# Mutating a nanobody against an archaeal KEOPS Pcc1-like subunit

Target sequence: MERVDPSGPVYAEITIDLPGDLADVMEGSLAPEVERPTSERSQVEVVAGEGKLVIRIKASDVAALRAAVNSYLRWVGAILDVVGSIE

Starting nanobody: QVQLVESGGGLVQAGGSLRLSCVVSGSTFDNNIMGWYRQAPGKQRELVAAIFRGGHAYYVDSVKGRFTISKDNAKKTVYLQMNSLKPEDTADYFCNLLLLGDDITKVWGQGTQVTVSS

The two are predicted to dock like this:
Amino acid sequence: MERVDPSGPVYAEITIDLPGDLADVMEGSLAPEVERPTSERSQVEVVAGEGKLVIRIKASDVAALRAAVNSYLRWVGAILDVVGSIE
Amino acid sequence: QVQLVESGGGLVQAGGSLRLSCVVSGSTFDNNIMGWYRQAPGKQRELVAAIFRGGHAYYVDSVKGRFTISKDNAKKTVYLQMNSLKPEDTADYFCNLLLLGDDITKVWGQGTQVTVSS
Repeated sequence: MERVDPSGPVYAEITIDLPGDLADVMEGSLAPEVERPTSERSQVEVVAGEGKLVIRIKASDVAALRAAVNSYLRWVGAILDVVGSIE
Repeated sequence: QVQLVESGGGLVQAGGSLRLSCVVSGSTFDNNIMGWYRQAPGKQRELVAAIFRGGHAYYVDSVKGRFTISKDNAKKTVYLQMNSLKPEDTADYFCNLLLLGDDITKVWGQGTQVTVSS
């Protein structure tokens, strides 16, 4: 049975379209988490610009990728819930 | 253990002003997302204002231009300056702190009552 090589790096990119300056707010709110990575097996970049938030994740394996994706989406969701309460 | 203590509520005539304070203890204050919520009798708690890292602030439309949220990192305090108060602003006001770490945590204070008379 052949599988994708789990020891090679894996990569994910999440792009979220956000109105106004909300992308900038999101980038700033996630910056502390980017500076203190969830594990040494992943690296994350968060960039805001032109109404978009881009989260780029490089991980050593699929398990690390899944963990990082899940964490960042949970955090994004929590921040959006705050903003959504305003709307 | 993180604790939030609100103060500054009271009775005020319409058109008046109040400043609410929320002091945070037991946690690092930096990089927290904080907000003020309010709950009128028989209604659900609603967000009034939120302040994000870097000082970006968001307001519900009904208070925009009248209320200002701000932080003092040295005092570990978030403020809500409420101007041009209306009777419909009458509510219990609660401070909230959102922690994003490994577990997302919402911490609430006990509230401070604001009553605006006609």

The target is a Pcc1-like subunit of the KEOPS complex from a Candidatus Bathyarchaeota archaeon. The site is largely helical, with a hydrophobic surface formed by target V25, W75, A78, I79, V82 and I86, bordered by charged residues such as D21, E33 and R74. Numbering runs sequentially along each chain and follows no antibody scheme.

In the starting nanobody, CDR2 lies against target V25 and its neighbours, CDR3 grips the region around target W75, and framework L47 covers target V82, S85 and I86. All structures and changes in binding described here are computed, and none has been checked by experiment. Each round mutates the current lead, initially the starting nanobody, and is judged against it.

## Round 1: F to Y at position 52, L to N at position 100

This pair gives a large predicted loss and is dropped. In the lead, binder F52 in CDR2 rests against target V25, I79 and V82, while L100 in CDR3 meets target E33, W75 and I79. The variant cannot be placed reliably, so its contacts are unknown. Both mutations bring polar groups to mostly hydrophobic surfaces, and either could be responsible.

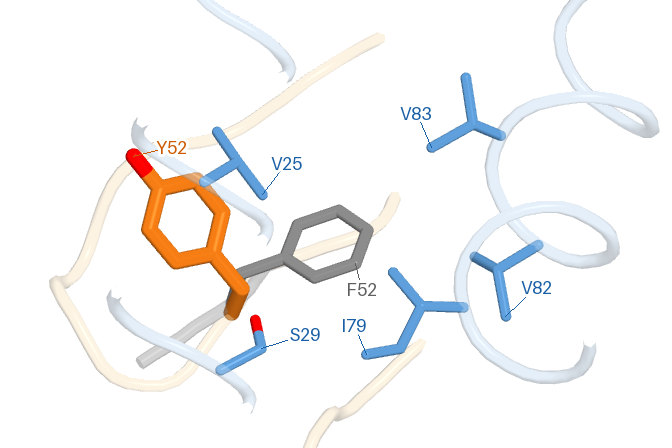
F to Y at position 52, overlaid on the lead's pose near target V25, I79 and V82, with the old side chain gray, the new one orange and target residues blue. Dashes in these pictures mark polar contacts in a single prediction; the text counts only contacts that most of the models share.

## Round 2: H to Y at position 56, Y to F at position 59

Predicted affinity is essentially unchanged, and the lead stands. Binder Y56 leans on target V25 as histidine did, suggesting that either ring can serve. Its CDR2 neighbour Y59 only grazed target I86, so little is given up when F59 makes no lasting contact.

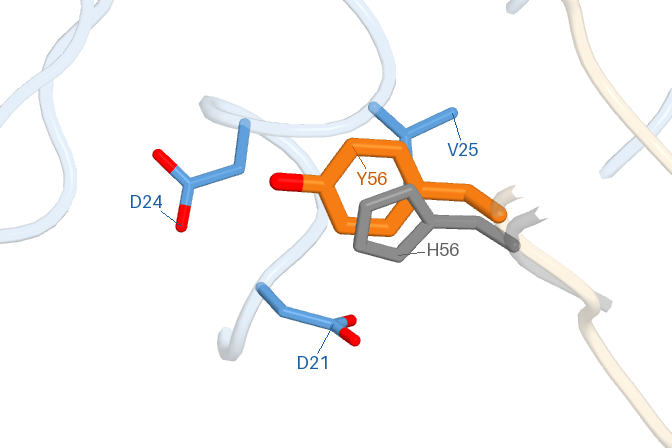
H to Y at position 56, beside target D21, D24 and V25.

## Round 3: L to V at position 100, G to L at position 101

The variant is expected to bind about as well as the lead and is not kept. The shorter binder V100 touches target R74 and W75, giving up E33, I79 and the backbone hydrogen bond to W75. The backbone bond from position 101 moves from target W75 to R74. The whole pose shifts, bringing binder I33 in CDR1 against target W75, A78 and V82, which may offset the losses.

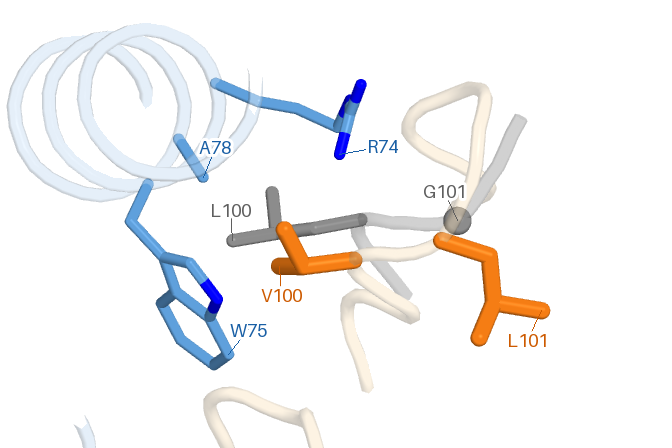
L to V at position 100 and G to L at position 101 near target R74, W75 and A78, with the old binder overlaid on the new pose.

## Round 4: N to H at position 31, Y to S at position 58

No appreciable change in binding is predicted, so the lead stays. In CDR1, binder H31 loses asparagine's faint contact with target P32. In CDR2, S58 still meets target I86 but lacks tyrosine's hydrogen bond to D21 and its contact with V25. The tyrosine therefore seems dispensable in this setting.

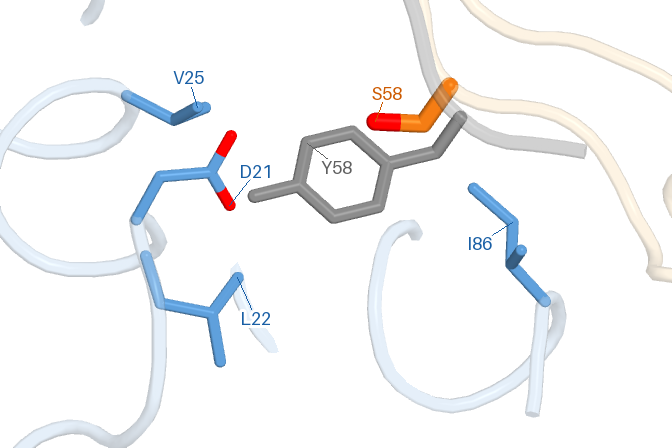
Y to S at position 58, with target D21, L22, V25 and I86.

## Round 5: Y to E at position 58, L to A at position 98

These mutations are expected to reduce affinity sharply and are discarded. No dependable pose emerges. Glutamate would put a negative charge where binder Y58 bonded to the acidic target D21, and alanine shortens the CDR3 side chain that touched target A78. Charge repulsion is plausible, but the two effects cannot be separated.

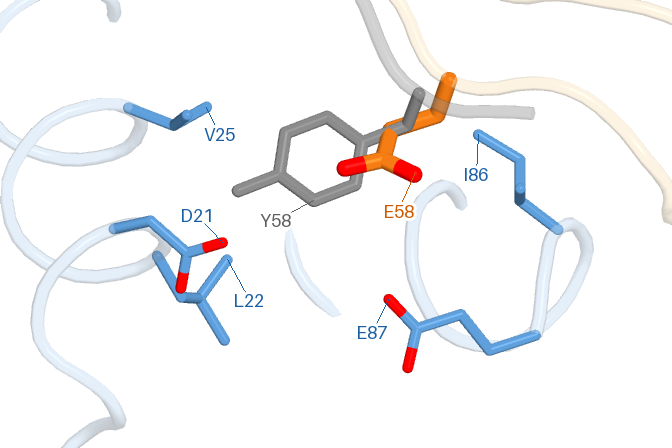
Y to E at position 58, among target D21, L22, V25, I86 and E87.

## Round 6: N to D at position 31, F to K at position 52

A far weaker binder is expected, and the lead is retained. Again the model finds no trustworthy pose. Binder N31 only brushed target P32, whereas F52 covered target V25, I79 and V82. Placing a lysine charge on that hydrophobic patch is the likelier problem, although it is not tested alone.

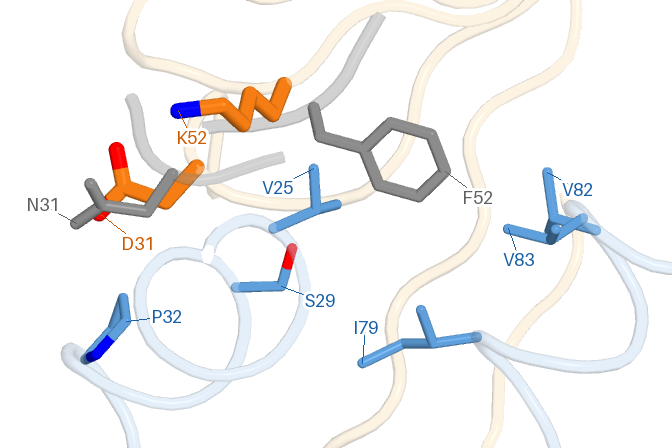
F to K at position 52 and N to D at position 31, overlaid on the lead's pose near target V25, P32, I79 and V82.

## Round 7: L to K at position 98, D to E at position 102

The pair is predicted to be neutral and is not adopted. Binder K98 contacts target V82 in place of A78, perhaps through the hydrocarbon part of its side chain. In CDR3, E102 preserves the hydrogen bond to target R74, as is reasonable for a bond made by the binder's backbone.

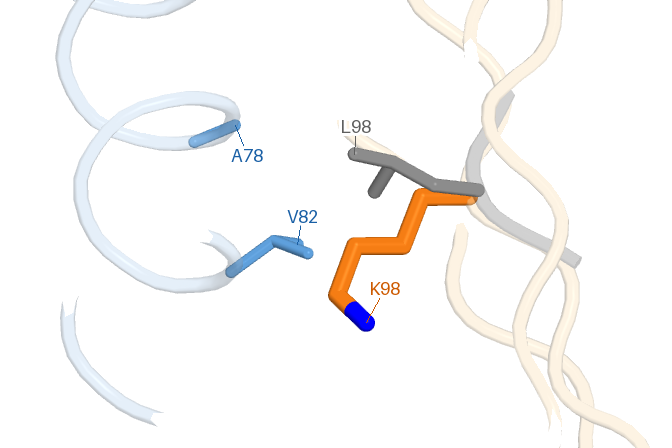
L to K at position 98, next to target A78 and V82.

## Round 8: R to Y at position 53, Y to K at position 58

The result is a predicted gain, and this variant becomes the current lead. In CDR2, binder Y53 keeps arginine's contact with target P32 and extends to G28. K58 replaces the hydrogen bond to target D21 with a salt bridge and still lies along I86, though it leaves V25. Charge pairing and broader ring contact may both help, even as binder L100 loses touch with target I79.

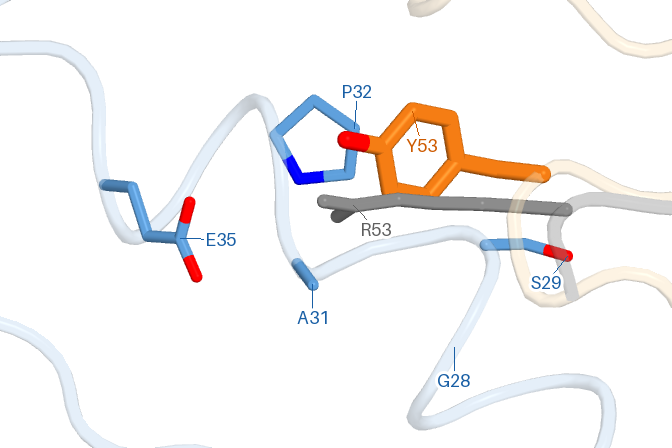
R to Y at position 53, near target G28, S29 and P32.

## Round 9: N to D at position 31, Y to P at position 53

Together these are expected to enhance affinity, and both are carried forward. Binder D31 stays against target P32 and adds a salt bridge to R36, which neutral asparagine could not form. P53 trades target G28 and P32 for S29. Binder I33 also reaches target S29, while F52 leaves target I79. The salt bridge is an appealing explanation, but proline may contribute by stiffening CDR2. Aspartate's success here also points to K52 as the trouble in round 6.

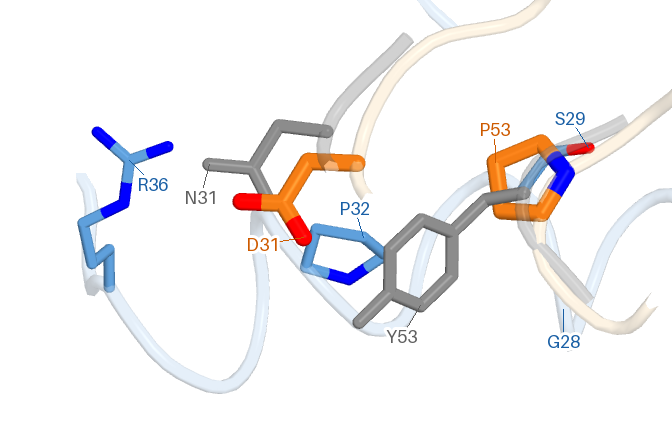
Y to P at position 53 and N to D at position 31, with target G28, S29, P32 and R36.

## Round 10: A to T at position 57, L to H at position 99

This variant is expected to be a stronger binder and takes over as the current lead. Neither position 57 in CDR2 nor 99 in CDR3 holds a persistent target contact, before or after, so direct contacts do not explain the gain. Elsewhere, binder P53 reaches target P32, and L100 recovers its contact with target I79 and its backbone bond to W75. Binder I33 draws back from target S29 and I79. An indirect effect on loop shape is possible.

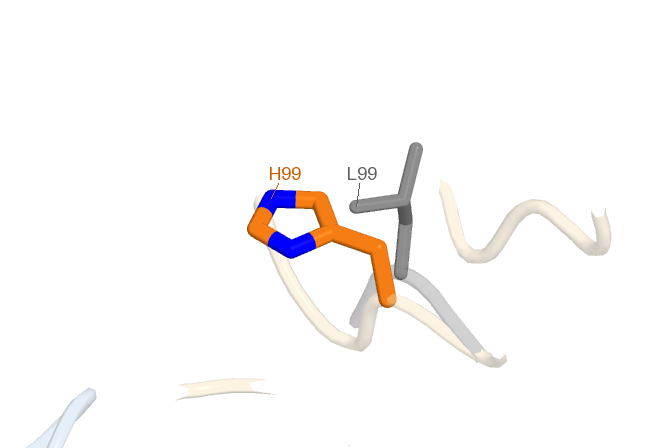
L to H at position 99, with no target residue near enough to be shown.

## Round 11: G to S at position 54, K to M at position 58

A large loss is predicted, and neither mutation is kept. In CDR2, binder S54 skims target G28 much as glycine did. M58 touches target V83 and I86 but cannot form the salt bridge to D21. Binder P53 and H56 also lose target P32 and D24, respectively. The missing charge probably matters in this lead, but uncharged S58 was tolerated in round 4, so replacing the loop's glycine may share the blame.

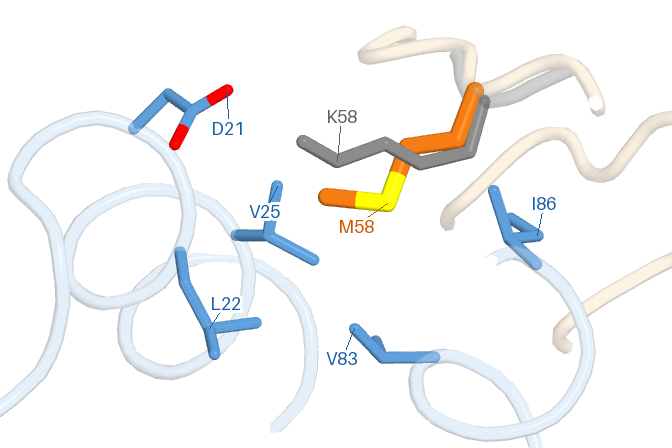
K to M at position 58, near target D21, V83 and I86.

## Round 12: A to Q at position 50, D to W at position 102

The pair is expected to reduce affinity greatly and is set aside. Binder A50 in CDR2 lay just within reach of target V82 and I86, whereas Q50 presses against both and hydrogen-bonds to the V82 backbone. W102 finds target T38 but forfeits the backbone bond to R74. Binder L47 loses target V82, and G101 loses its backbone bond to target E33. The larger side chains appear to disturb more than they add.

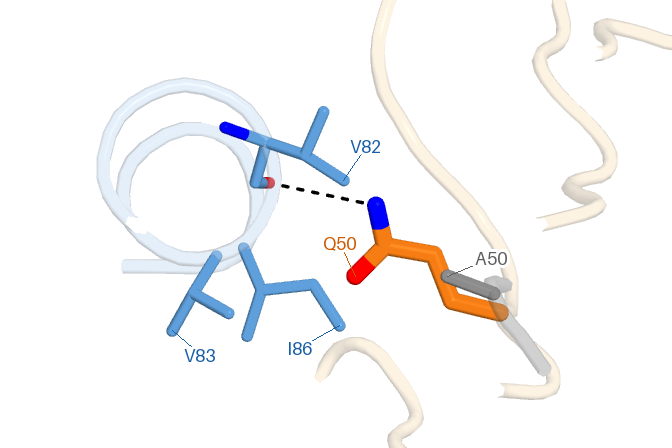
A to Q at position 50, facing target V82, V83 and I86.

## Round 13: I to F at position 33, A to F at position 50

A weaker binder is expected, leaving the lead in place. Binder F33 turns glancing contacts with target S29 and I79 into firm ones, and F50 settles against target V82. However, binder L47 loses target V82, and L100 loses target I79 and its backbone bond to W75. The added rings may crowd out established contacts.

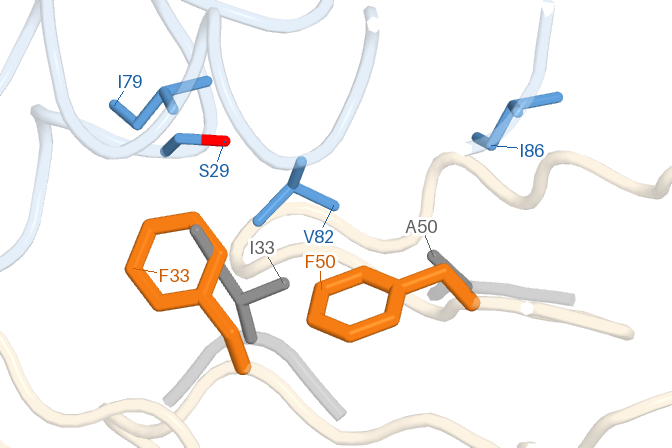
I to F at position 33 and A to F at position 50, with target S29, I79, V82 and I86.

## Round 14: L to F at position 100, D to E at position 102

These mutations bring a predicted loss and go no further. Binder F100 retains target W75 and I79 but not E33, and G101 also loses its backbone bond to target E33. E102 keeps the bond to target R74, as in the neutral round 7, so a poorer fit of the ring at position 100 is the more likely cause.

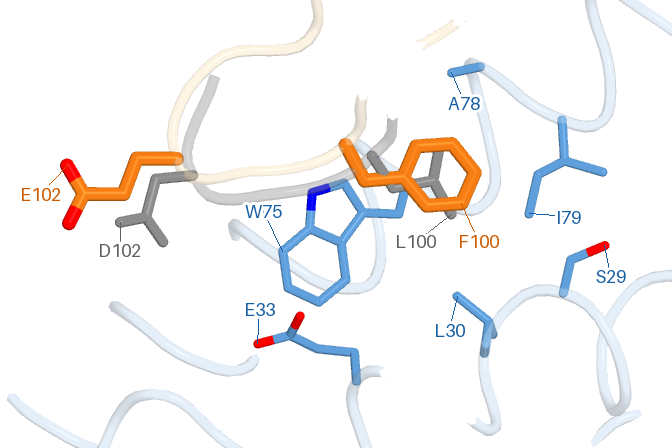
L to F at position 100 and D to E at position 102, near target E33, W75 and I79.

## Round 15: I to S at position 33, D to T at position 102

Affinity is expected to fall, so the lead is unchanged. Binder S33 remains marginal to target S29 and I79 and loses isoleucine's light touch on V82. T102 maintains the backbone bond to target R74. The clearer losses lie elsewhere, as binder P53, L100 and G101 part from target P32, I79 and E33, respectively. Either mutation might unsettle the neighbouring loops.

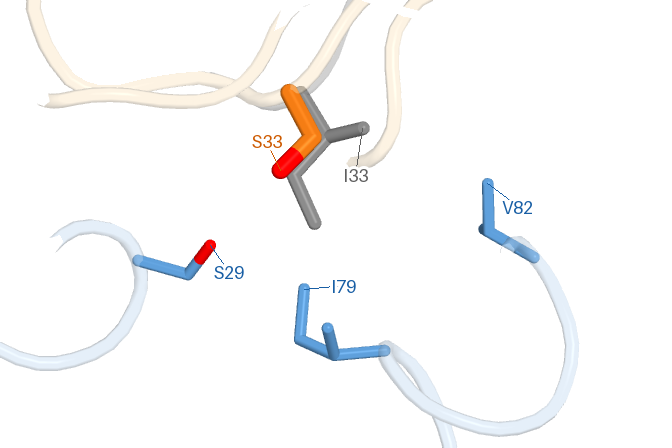
I to S at position 33, near target S29, I79 and V82.

## Round 16: K to R at position 58, L to A at position 98

This combination gives a predicted loss and is not retained. Binder R58 reproduces lysine's salt bridge to target D21 and its contact with I86. A98 gives up leucine's slight contacts with target A78 and V82, and binder G101 loses its bond to target E33. Alanine at 98 also appears in the loss of round 5, which casts suspicion on it without isolating it.

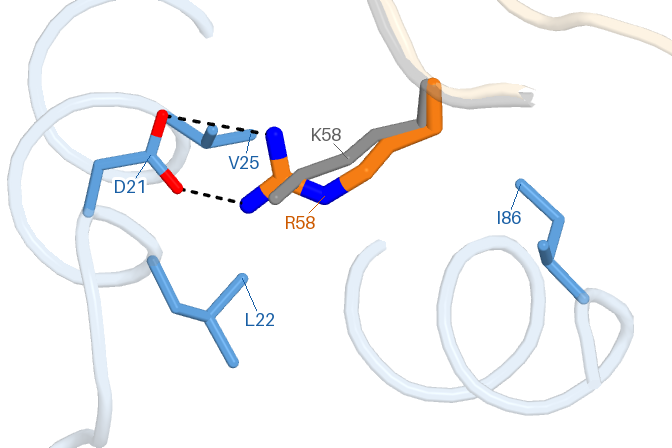
K to R at position 58, with target D21, L22, V25 and I86.

## Round 17: Y to W at position 59, G to E at position 101

The variant is expected to be a weaker binder and is passed over. Binder W59, like tyrosine, hardly reaches target I86. E101 keeps the backbone bond to target W75 but loses the one to E33. An acidic side chain near target E33 may be repelled, which would fit the tolerance of uncharged L101 in round 3.

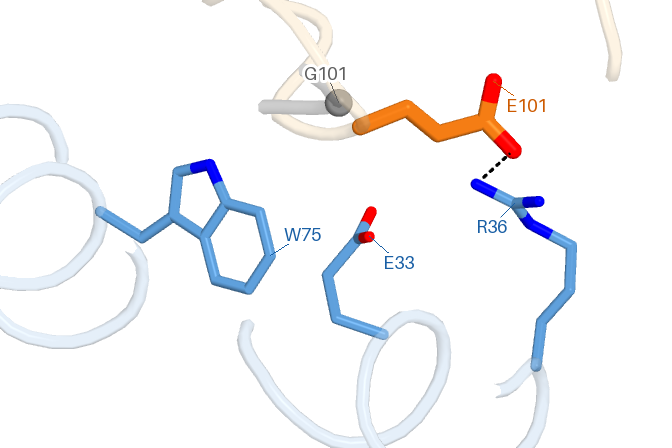
G to E at position 101, beside target E33, R36 and W75.

## Round 18: D to F at position 31, L to V at position 100

The predicted loss is large, and the lead stands. Binder F31 still meets target P32 but cannot form the salt bridge to R36. V100 touches target R74 and W75, giving up E33, I79 and its backbone bond, while binder G101 loses its bonds to target E33 and W75. Valine was tolerated in round 3, with L101 and a shifted pose, so its cost may depend on context or be compounded by the lost salt bridge.

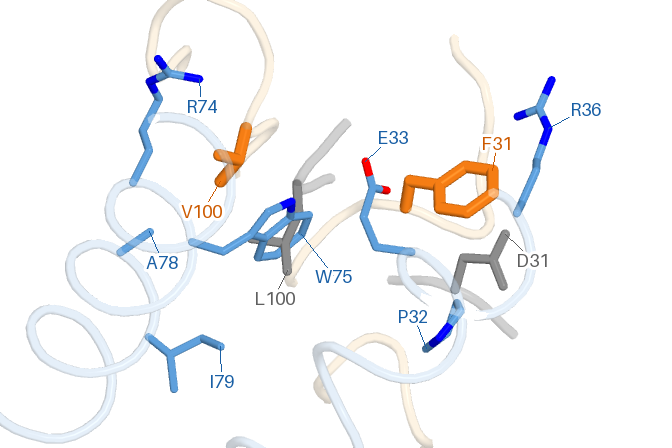
L to V at position 100 and D to F at position 31, with target P32, E33, R36, R74, W75 and I79.

## The resulting design

The best design overall is the lead from round 10: QVQLVESGGGLVQAGGSLRLSCVVSGSTFDDNIMGWYRQAPGKQRELVAAIFPGGHTKYVDSVKGRFTISKDNAKKTVYLQMNSLKPEDTADYFCNLLHLGDDITKVWGQGTQVTVSS

It differs from the start by N to D at position 31, R to P at position 53, A to T at position 57, Y to K at position 58 and L to H at position 99. It is expected to be a much stronger binder than the starting nanobody, and its interface is modelled with confidence.

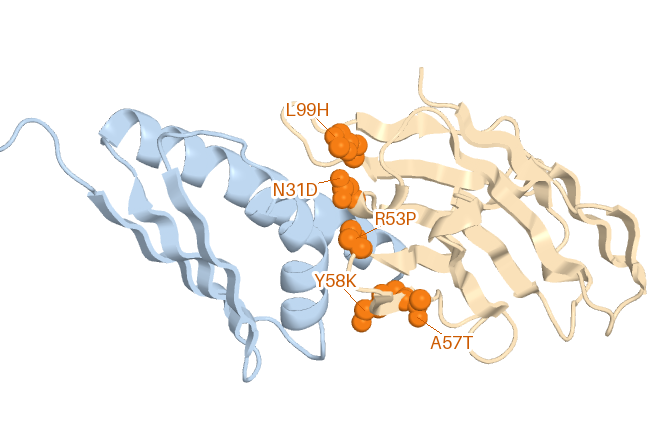
The whole final complex, with the target pale blue, the binder pale orange and side chains that differ from the start as orange spheres.

## What the predictions favor for this target

The predictions favor a hydrophobic centre flanked by complementary charges. Binder F52 covers target V25, V82 and V83, L47 covers target V82, S85 and I86, and I104 lies against target R74, W75 and A78. Leucine at 100 fits among target E33, W75 and I79. At the edges, the favored design pairs an acid at 31 with target R36 and a lysine at 58 with target D21, while P53 meets target S29 and P32, and H56 meets target D24 and V25.

The binder's backbone at positions 100 to 102 hydrogen-bonds to target E33, R74 and W75. Glycine at 101 suits this arrangement, and the bond from G101 to target E33 disappears in many variants predicted to be weaker. T57 and H99 are favored together despite making no lasting contact.

Because mutations came in pairs, the cautions are inferences. The predictions argue against polar or charged replacements at 52 and 100, acids at 58 or 101, alanine at 98, bulk at 50 or 102, and either a ring or serine at 33. They also discourage trading either salt bridge for hydrophobic contact. New contacts offer little when the established ones are lost in making them.